# Tuning a nanobody against a Bacillus cereus group protein

The target is the group-specific protein from the Bacillus cereus group.

Target sequence: MELYSFLEGEILFDKSGDLKKLKGIAISEFENYRVSSDKVKGISHWLQSSFIKIQSALKANDELKASYIVQTSTWTLLEGIWAINNKPVPPAGSVLKYIKTLSIVPVNFEDYINRLFLGDTKDRIKVAIELIEWVLHK

Starting nanobody, numbered sequentially along the chain: QVQLQESGGGLVQAGGSLRLSCAVSGITVSSATMYWYRQAPGKQRELVAIIFESGSINYADSAKGRFTISRDNTKNTVYLQMDNLKPEDTAVYYCNARDLGEEYWGQGTQVTVSS

Co-folded model of the target and the binder:
Amino acid sequence: MELYSFLEGEILFDKSGDLKKLKGIAISEFENYRVSSDKVKGISHWLQSSFIKIQSALKANDELKASYIVQTSTWTLLEGIWAINNKPVPPAGSVLKYIKTLSIVPVNFEDYINRLFLGDTKDRIKVAIELIEWVLHK
Amino acid sequence: QVQLQESGGGLVQAGGSLRLSCAVSGITVSSATMYWYRQAPGKQRELVAIIFESGSINYADSAKGRFTISRDNTKNTVYLQMDNLKPEDTAVYYCNARDLGEEYWGQGTQVTVSS
């Protein structure tokens, strides 16, 4: 939350130069960010579990359960995409605002994102499965 | 009825090349995630390459730089071009398709790389 908001903020008054110095530090922190190994392992473990549970629900013809697991896994999926890019995840309310800043994404990524959030139930599940697999094997 | 039929395997000298084909019927290759796996004797089946519906591609570390997955939508066929083959690439190679909760396997094609 704080890093993205601070980087976008305009300094309107900075008598001592302290705010300019803090913004410089924030820019450096953003550019040098590296996702931790523990974070990557946690995301991978969660998404592997989600993948298995979604497939099991679909094999049981339980579309409601598959859709529920897709929805509960979507945040972790987005965290995975940001981790692949070695960028800190934005606050939940602004993740779509910054999604175009990502350079390591699947082909037609905007289409995937639109289908994930605006598609019908089967389309949302299909896209989620493909994105999860892309994250797990990148 | 969905069918996946691999072909193009055989015996090849180390450093050589092979192109595997997976002819698909019953589904459209551009509407599924398509995989190549391999299984060497006494080993677990392992992922080699993925081509997603969108055309995005992932490779296992063992395949990077040497293997190329591709598809031809007009022939409904997926390929694995294997270059600079090594004896450790010896395995049965399987084509796999996944669409939602449905998964389909071919019967496999043997690749043997001699030193």
């Amino acid at each position: 939350m704080e890093l993205y908001s601070f980087l976008e903020g305009e300094i309107l008054f900075d008598k001592s130069g302290d705010l300019k110095k803090l913004k410089g530090i924030a820019i450096s922190e953003f550019e040098n960010y590296r996702v931790s190994s523990d974070k990557v392992k946690g995301i991978s473990h969660w998404l592997q579990s989600s993948f298995i549970k979604i497939q099991s629900a679909l094999k049981a013809n339980d579309e409601l359960k598959a859709s529920y697991i897709v929805q509960t896994s979507t945040w972790t999926l987005l965290e995975g995409i940001w981790a692949i890019n070695n960028k800190p995840v934005p606050p939940a309310g602004s993740v779509l605002k910054y999604i175009k800043t990502l350079s390591i994404v699947p082909v037609n990524f905007e289409d995937y994102i639109n289908r994930l959030f605006l598609g019908d139930t089967k389309d949302r599940i299909k896209v989620a499965i493909e994105l999860i697999e892309w994250v797990l094997h990148k | 009825q969905v069918q996946l039929q691999e072909s193009g395997g055989g015996l090849v000298q180390a450093g050589g090349s092979l192109r595997l084909s997976c002819a698909v019927s019953g589904i459209t290759v551009s509407s599924a995630t398509m995989y190549w796996y391999r299984q060497a004797p006494g080993k677990q089946r392992e992922l080699v390459a993925i081509i997603f519906e969108s055309g995005s591609i992932n490779y296992a570390d063992s395949a990077k730089g040497r293997f190329t997955i591709s598809r031809d939508n007009t022939k409904n066929t997926v390929y694995l071009q294997m270059d600079n083959l090594k004896p450790e690439d010896t395995a049965v190679y399987y084509c796999n398709a996944r669409d939602l909760g449905e998964e389909y396997w071919g019967q496999g094609t043997q690749v043997t790389v001699s030193s």

All structures and outcomes here come from computational prediction, and none has been measured in an assay.

## CDR1 and the target's glutamates

The first trial changes the binder's Tyr35 to Met, and this form is predicted to grip the target far less tightly. In the parent, meaning the best design so far, Tyr35 hydrogen-bonds to the target's Glu133. With methionine, no reliable bound arrangement emerges. Methionine has neither a ring nor a hydroxyl to donate to a carboxylate, and losing them probably explains the drop.

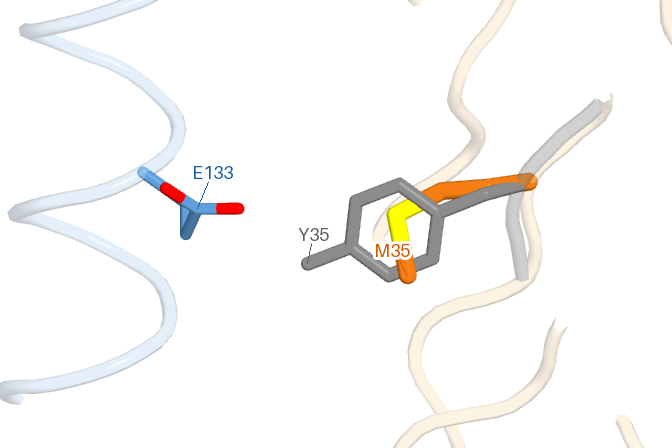
Tyr35 to Met, overlaid on the parent's pose near Glu133, with the old side chain in gray, the new one in orange and target residues in blue. Throughout, dashed lines are the polar contacts of just the one model drawn; the discussion ignores those that don't recur across predictions.

With the binder's Tyr35 changed to Asn instead, predicted binding falls. Asn35 makes no lasting contact with the target. The binder's Ile50 now rests against the target's Glu133, and the backbone of its Glu53 bonds to the target's Glu130, but these gains do not compensate. Asparagine can donate hydrogen bonds, so the likely problem is reach. Tyr35 stays.

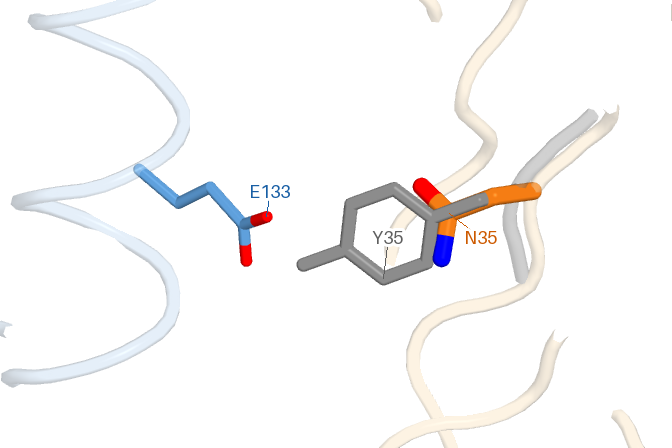
Tyr35 to Asn, with the target's Glu133.

Under the binder's Thr33 to Ser substitution, the modelled interaction is disfavoured. Both side chains hydrogen-bond to the target's Glu130, so the contacts do not explain the loss. Threonine's methyl group may help hold the hydroxyl or the surrounding loop in position.

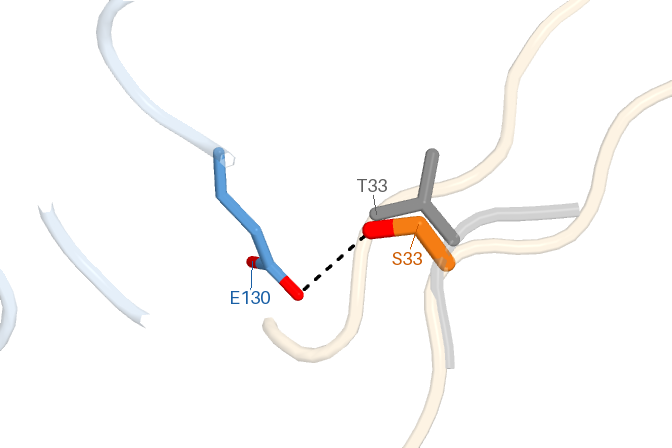
Thr33 to Ser, with the target's Glu130.

## Around the target's Lys126

Asp99 to Leu, in the binder's CDR3, is expected to lower affinity sharply. Asp99 forms a salt bridge with the target's Lys126, while the leucine variant cannot be placed on the target with confidence. Leucine is similar in size but uncharged, which suggests that the lysine needs a negative partner here.

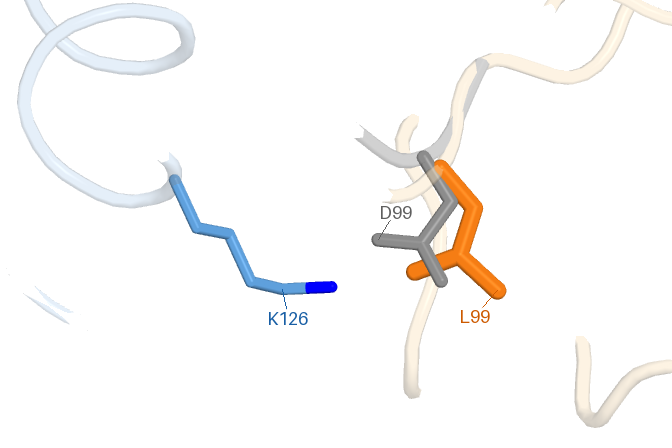
Asp99 to Leu, overlaid on the parent's pose beside the target's Lys126.

There is reason to expect that Ser31 to Val, in the binder's CDR1, makes binding much weaker. Ser31 hydrogen-bonds to the same target lysine through its backbone, and the variant has no dependable docked structure. Valine has the same backbone groups, so any effect on that bond would be indirect. Its branched side chain might crowd the site or reshape the loop.

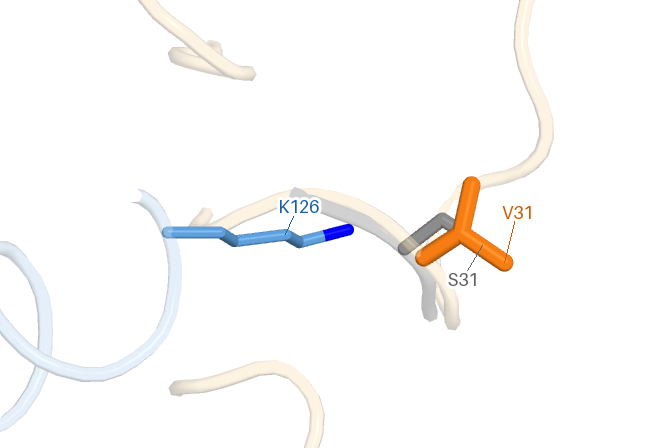
Ser31 to Val, with the target's Lys126.

## CDR2 and Arg98 of CDR3

The predicted effect of the binder's Ser56 to Thr is strongly detrimental. Both residues lie against the target's Pro106 and hydrogen-bond to the backbone of its Val107. The contacts therefore offer no explanation, though there may be little room for an added methyl group so close to the target's loop.

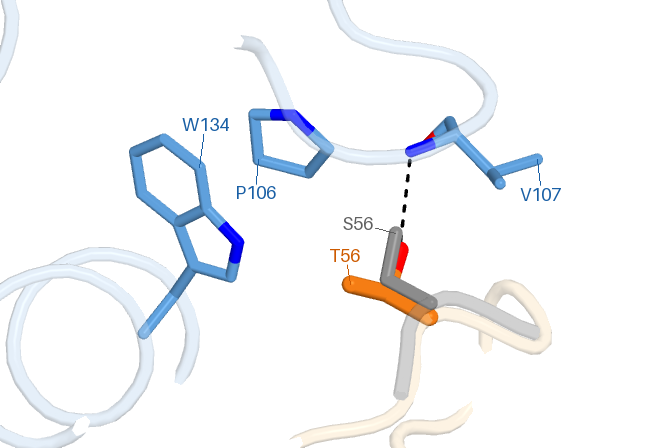
Ser56 to Thr, with the target's Pro106, Val107 and Trp134.

The Arg98 to Glu form of the binder is predicted to hold the target far less tightly. Arg98 leans on the target's Phe51, whereas the variant finds no convincing pose. An aromatic face suits arginine's long chain and flat, positive tip, and a shorter, negative glutamate is probably a poor replacement.

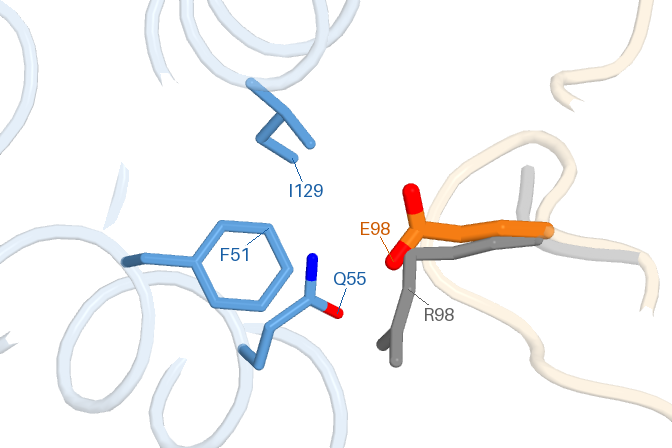
Arg98 to Glu, overlaid on the parent's pose with the target's Phe51, Gln55 and Ile129.

With Glu53 to Lys, Ser54 to Val and Arg98 to Thr together in the binder, predicted binding falls steeply. In the parent, Glu53 forms a salt bridge with the target's Arg115 while sitting near the like charge of its Glu130. The binder's Ser54 hydrogen-bonds to the target's Val107 backbone and to Tyr112, against which it also packs.

The variant yields no trustworthy complex. It reverses a charge, removes a hydroxyl and shortens the side chain facing the target's Phe51, so no single substitution can be blamed. The starting design remains the parent.

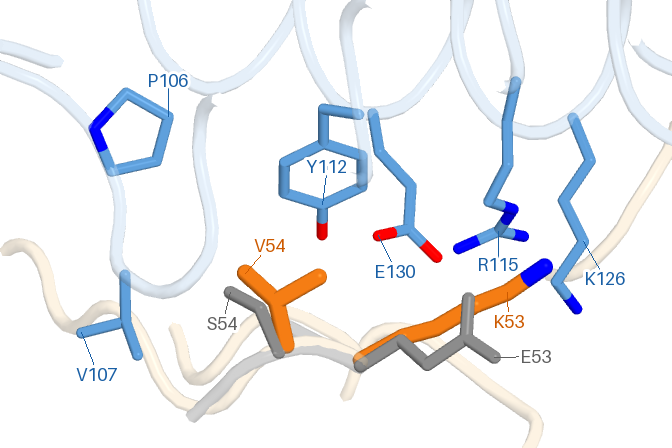
Ser54 to Val and Glu53 to Lys, overlaid on the parent's pose with target residues including Val107, Tyr112, Arg115 and Glu130.

## The CDR2 turn and the target's Tyr112

Under the binder's Ser54 to Gly substitution, the modelled interaction is favoured. The serine's contacts with the target's Val107 and Tyr112 give way to a hydrogen bond from the glycine backbone to Tyr112. The backbone of the binder's Glu53 also gains a bond to the target's Glu130. Meanwhile, the binder's Leu47 leaves the target's His137, and its Asn58 loses a bond to the target's Trp134 backbone.

Glycine allows backbone angles that other residues resist, so it may let the turn settle more comfortably, even at the cost of some contacts. This design becomes the parent.

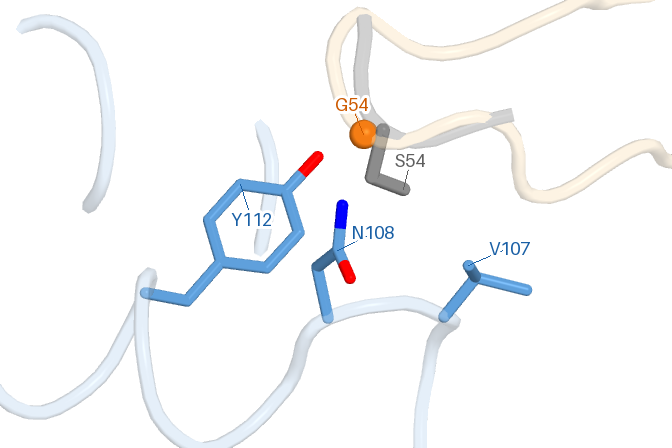
Ser54 to Gly, with the target's Val107, Asn108 and Tyr112.

Combining Phe52 to His, Ser56 to Ala and Gly101 to Ala in the binder is expected to lower affinity greatly. In the parent, Phe52 packs against the target's Glu133 and Trp134, Ser56 engages the target's Pro106 and Val107, and Gly101 only grazes the target's Gln55 and Leu58. The variant has no well-defined binding position. Losing a hydrophobic ring or a hydroxyl could matter, but this trial cannot separate the causes.

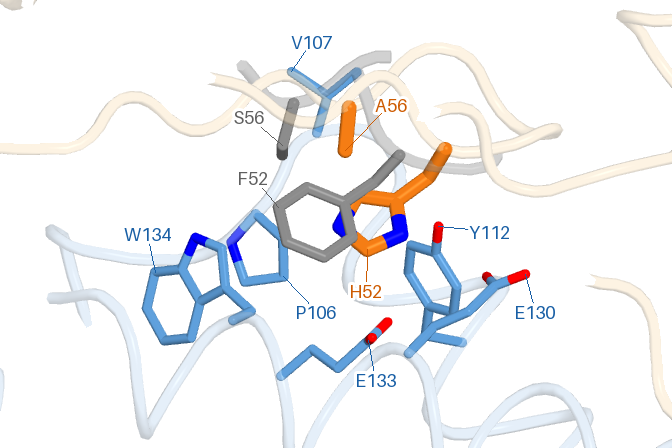
Phe52 to His and Ser56 to Ala, with target residues including Pro106, Val107, Glu133 and Trp134.

There is reason to expect weaker binding from Val29 to Ile, Gly54 to Ser and Glu103 to Gln together in the binder. Positions 29 and 103 make no persistent target contact before or after. Ser54 again engages the target's Val107 and Tyr112, and the binder's Leu47 and Asn58 recover their earlier contacts. The result fits a preference for glycine at 54, although the other substitutions may contribute. Gly54 stays.

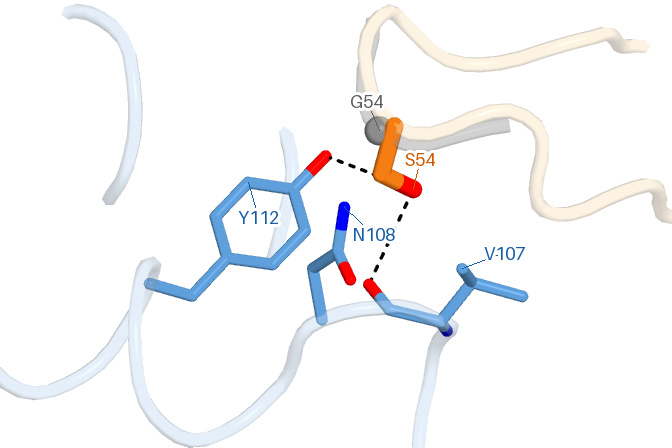
Gly54 to Ser, with the target's Val107, Asn108 and Tyr112.

## The edge of CDR3

The computed effect of the binder's Glu103 to Tyr is detrimental. Glu103 has no stable contact with the target, while Tyr103 packs against the target's Gln55 and hydrogen-bonds to it. The binder's Arg98 also gains contact with the target's Ile129. These additions do not explain the decline, and they show that a busier interface need not be a better one.

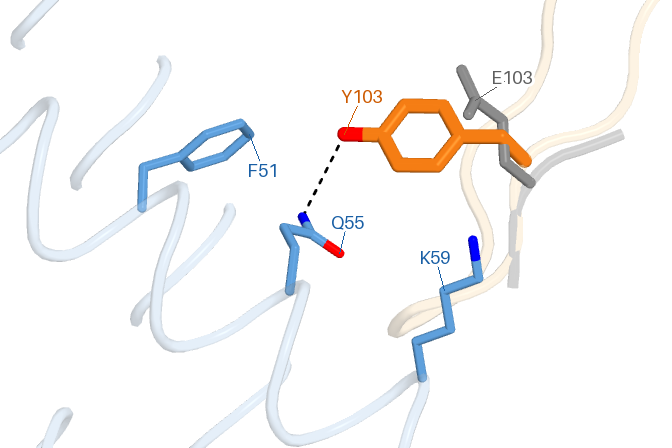
Glu103 to Tyr, with the target's Phe51, Gln55 and Lys59.

## CDR2 along the target's acidic helix

The binder with Phe52 to His alone is predicted to grip the target far less tightly. Phe52 lies against the target's Glu133 and Trp134, and the histidine variant gives no credible pose. In this parent, the smaller, more polar ring apparently cannot stand in for phenylalanine. That could be enough to account for the earlier loss when it came with Ala56 and Ala101.

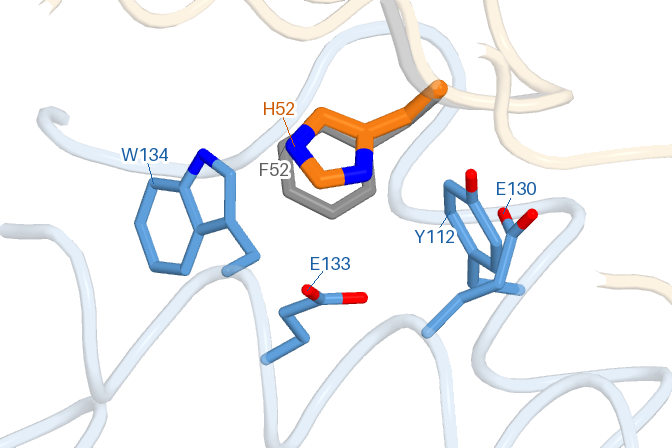
Phe52 to His, overlaid on the parent's pose with the target's Tyr112, Glu130, Glu133 and Trp134.

With the binder's Glu53 changed to Ser, predicted binding rises. The salt bridge to the target's Arg115 disappears, but so does the negative charge next to the target's Glu130. Ser53 keeps the backbone hydrogen bond to Glu130 and adds one from its side chain, while the binder's Thr33 loses its bond to that residue.

Replacing a repelling carboxylate with a small hydrogen-bond donor seems to be worth more than the salt bridge. The design carrying Ser53 and Gly54 is now the parent.

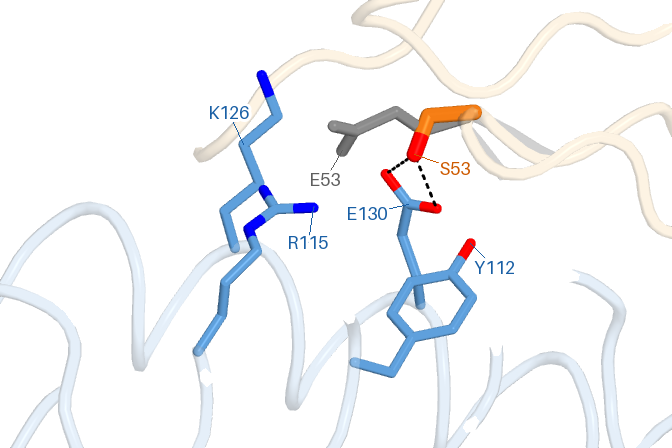
Glu53 to Ser, with the target's Tyr112, Arg115, Lys126 and Glu130.

Under Phe52 to His, Ser56 to Ala and Gly101 to Ala, now applied to this parent, the modelled interaction is favoured. His52 keeps the phenylalanine's packing on the target's Glu130 and Glu133 but leaves Trp134. Ala56 gives up the bond to the target's Val107, nestles among its Pro106, Tyr112 and Trp134, and bonds to Tyr112 through the backbone. Ala101 rests on the target's Leu58 and Lys59, where glycine made little contact.

The neighbours adjust too. The binder's Leu47, Ile50 and Gly54 gain contacts with the target's His137, Glu133 and Glu130, respectively. The binder's Asn58 loses a bond to the target's His137 backbone, and its Leu100 leaves the target's Lys122 and Ile125.

No one substitution can take the credit. However, the same trio fares very badly with Glu53 in the binder, so its value depends on that neighbour. Perhaps Ser53 lets the loop sit in a way that accommodates histidine and alanine. All three substitutions carry forward.

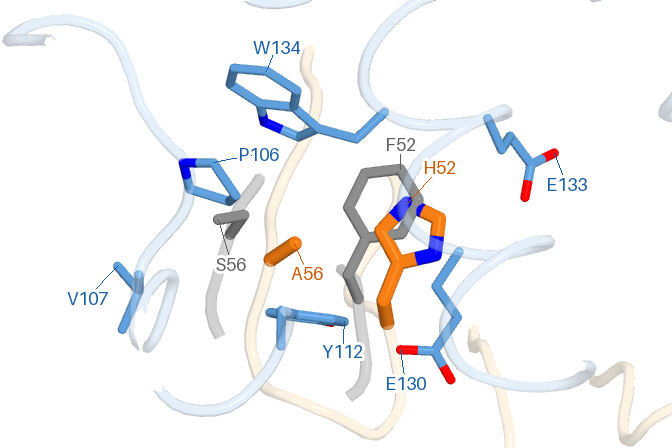
Phe52 to His and Ser56 to Ala in the Ser53 parent, with the target's Pro106, Val107, Tyr112, Glu130, Glu133 and Trp134.

His52 to Arg in the binder is expected to lower affinity sharply. His52 lies against the target's Glu130 and Glu133, and the arginine variant cannot be docked with any certainty. A positive charge might seem ideal beside glutamates, but the site probably needs a compact ring more than a long, flexible cation.

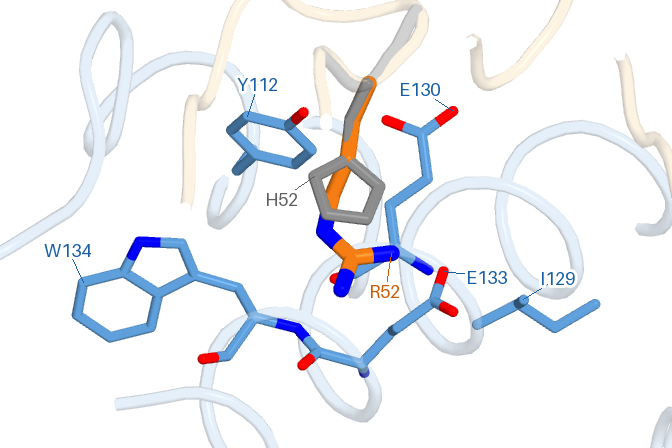
His52 to Arg, overlaid on the parent's pose with the target's Tyr112, Ile129, Glu130, Glu133 and Trp134.

## Across the binding loops

There is reason to expect much weaker binding from Thr33 to Pro, Gly55 to Ile and Leu100 to His together in the binder. In the parent, Thr33 only brushes the target's Glu130 and Glu133, the Gly55 backbone bonds to the target's Tyr112, and Leu100 packs on the target's Leu58 and Lys126. No reliable complex emerges for the variant. Proline could distort the backbone, isoleucine could strain the turn, and histidine could disrupt nonpolar packing, but their effects cannot be told apart.

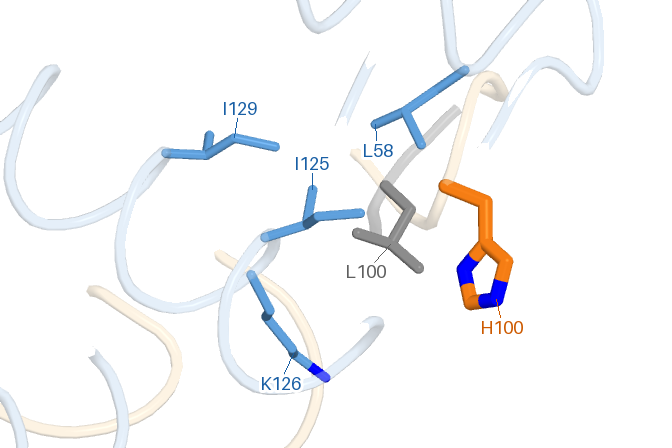
Leu100 to His, overlaid on the parent's pose with the target's Leu58, Ile125, Lys126 and Ile129.

## What this target wants

The best design overall carries Phe52 to His, Glu53 to Ser, Ser54 to Gly, Ser56 to Ala and Gly101 to Ala. It is predicted to bind far better than the starting nanobody, with a confidently modelled interface.

Final sequence: QVQLQESGGGLVQAGGSLRLSCAVSGITVSSATMYWYRQAPGKQRELVAIIHSGGAINYADSAKGRFTISRDNTKNTVYLQMDNLKPEDTAVYYCNARDLAEEYWGQGTQVTVSS

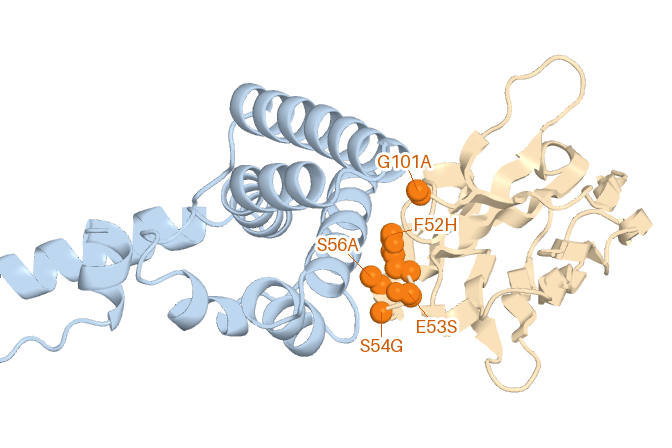
The final complex, with the target in pale blue, the binder in pale orange and the side chains that differ from the start as orange spheres.

Along the target's acidic helix, the predictions favor neutral hydrogen-bond donors: the binder's Tyr35 reaching the target's Glu133, and its Ser53 meeting the target's Glu130. They favor a ring at binder position 52, with histidine succeeding only in the company of Ser53, Ala56 and Ala101. The binder's Leu47, Ile50 and Asn58 cover the end of that helix around the target's His137.

Near the target's Pro106 and Tyr112, the preference is for a small CDR2 turn. The binder's Gly54, Gly55 and Ala56 make their hydrogen bonds there through the backbone. At the target's Lys126, the predictions favor the binder's negative Asp99 and the backbone bond from its small Ser31. The binder's nonpolar Leu100 and Ala101 cover the target's Leu58, and its Thr33 and Arg98 are best retained, since no tested replacement helps.

In the binder, the predictions argue against glutamate at 53 or 98, branched side chains at 31 or 56, arginine at 52, tyrosine at 103, and giving up Tyr35 or Asp99. They also favor judging each substitution alongside its neighbours, since a single change next door can reverse the outcome.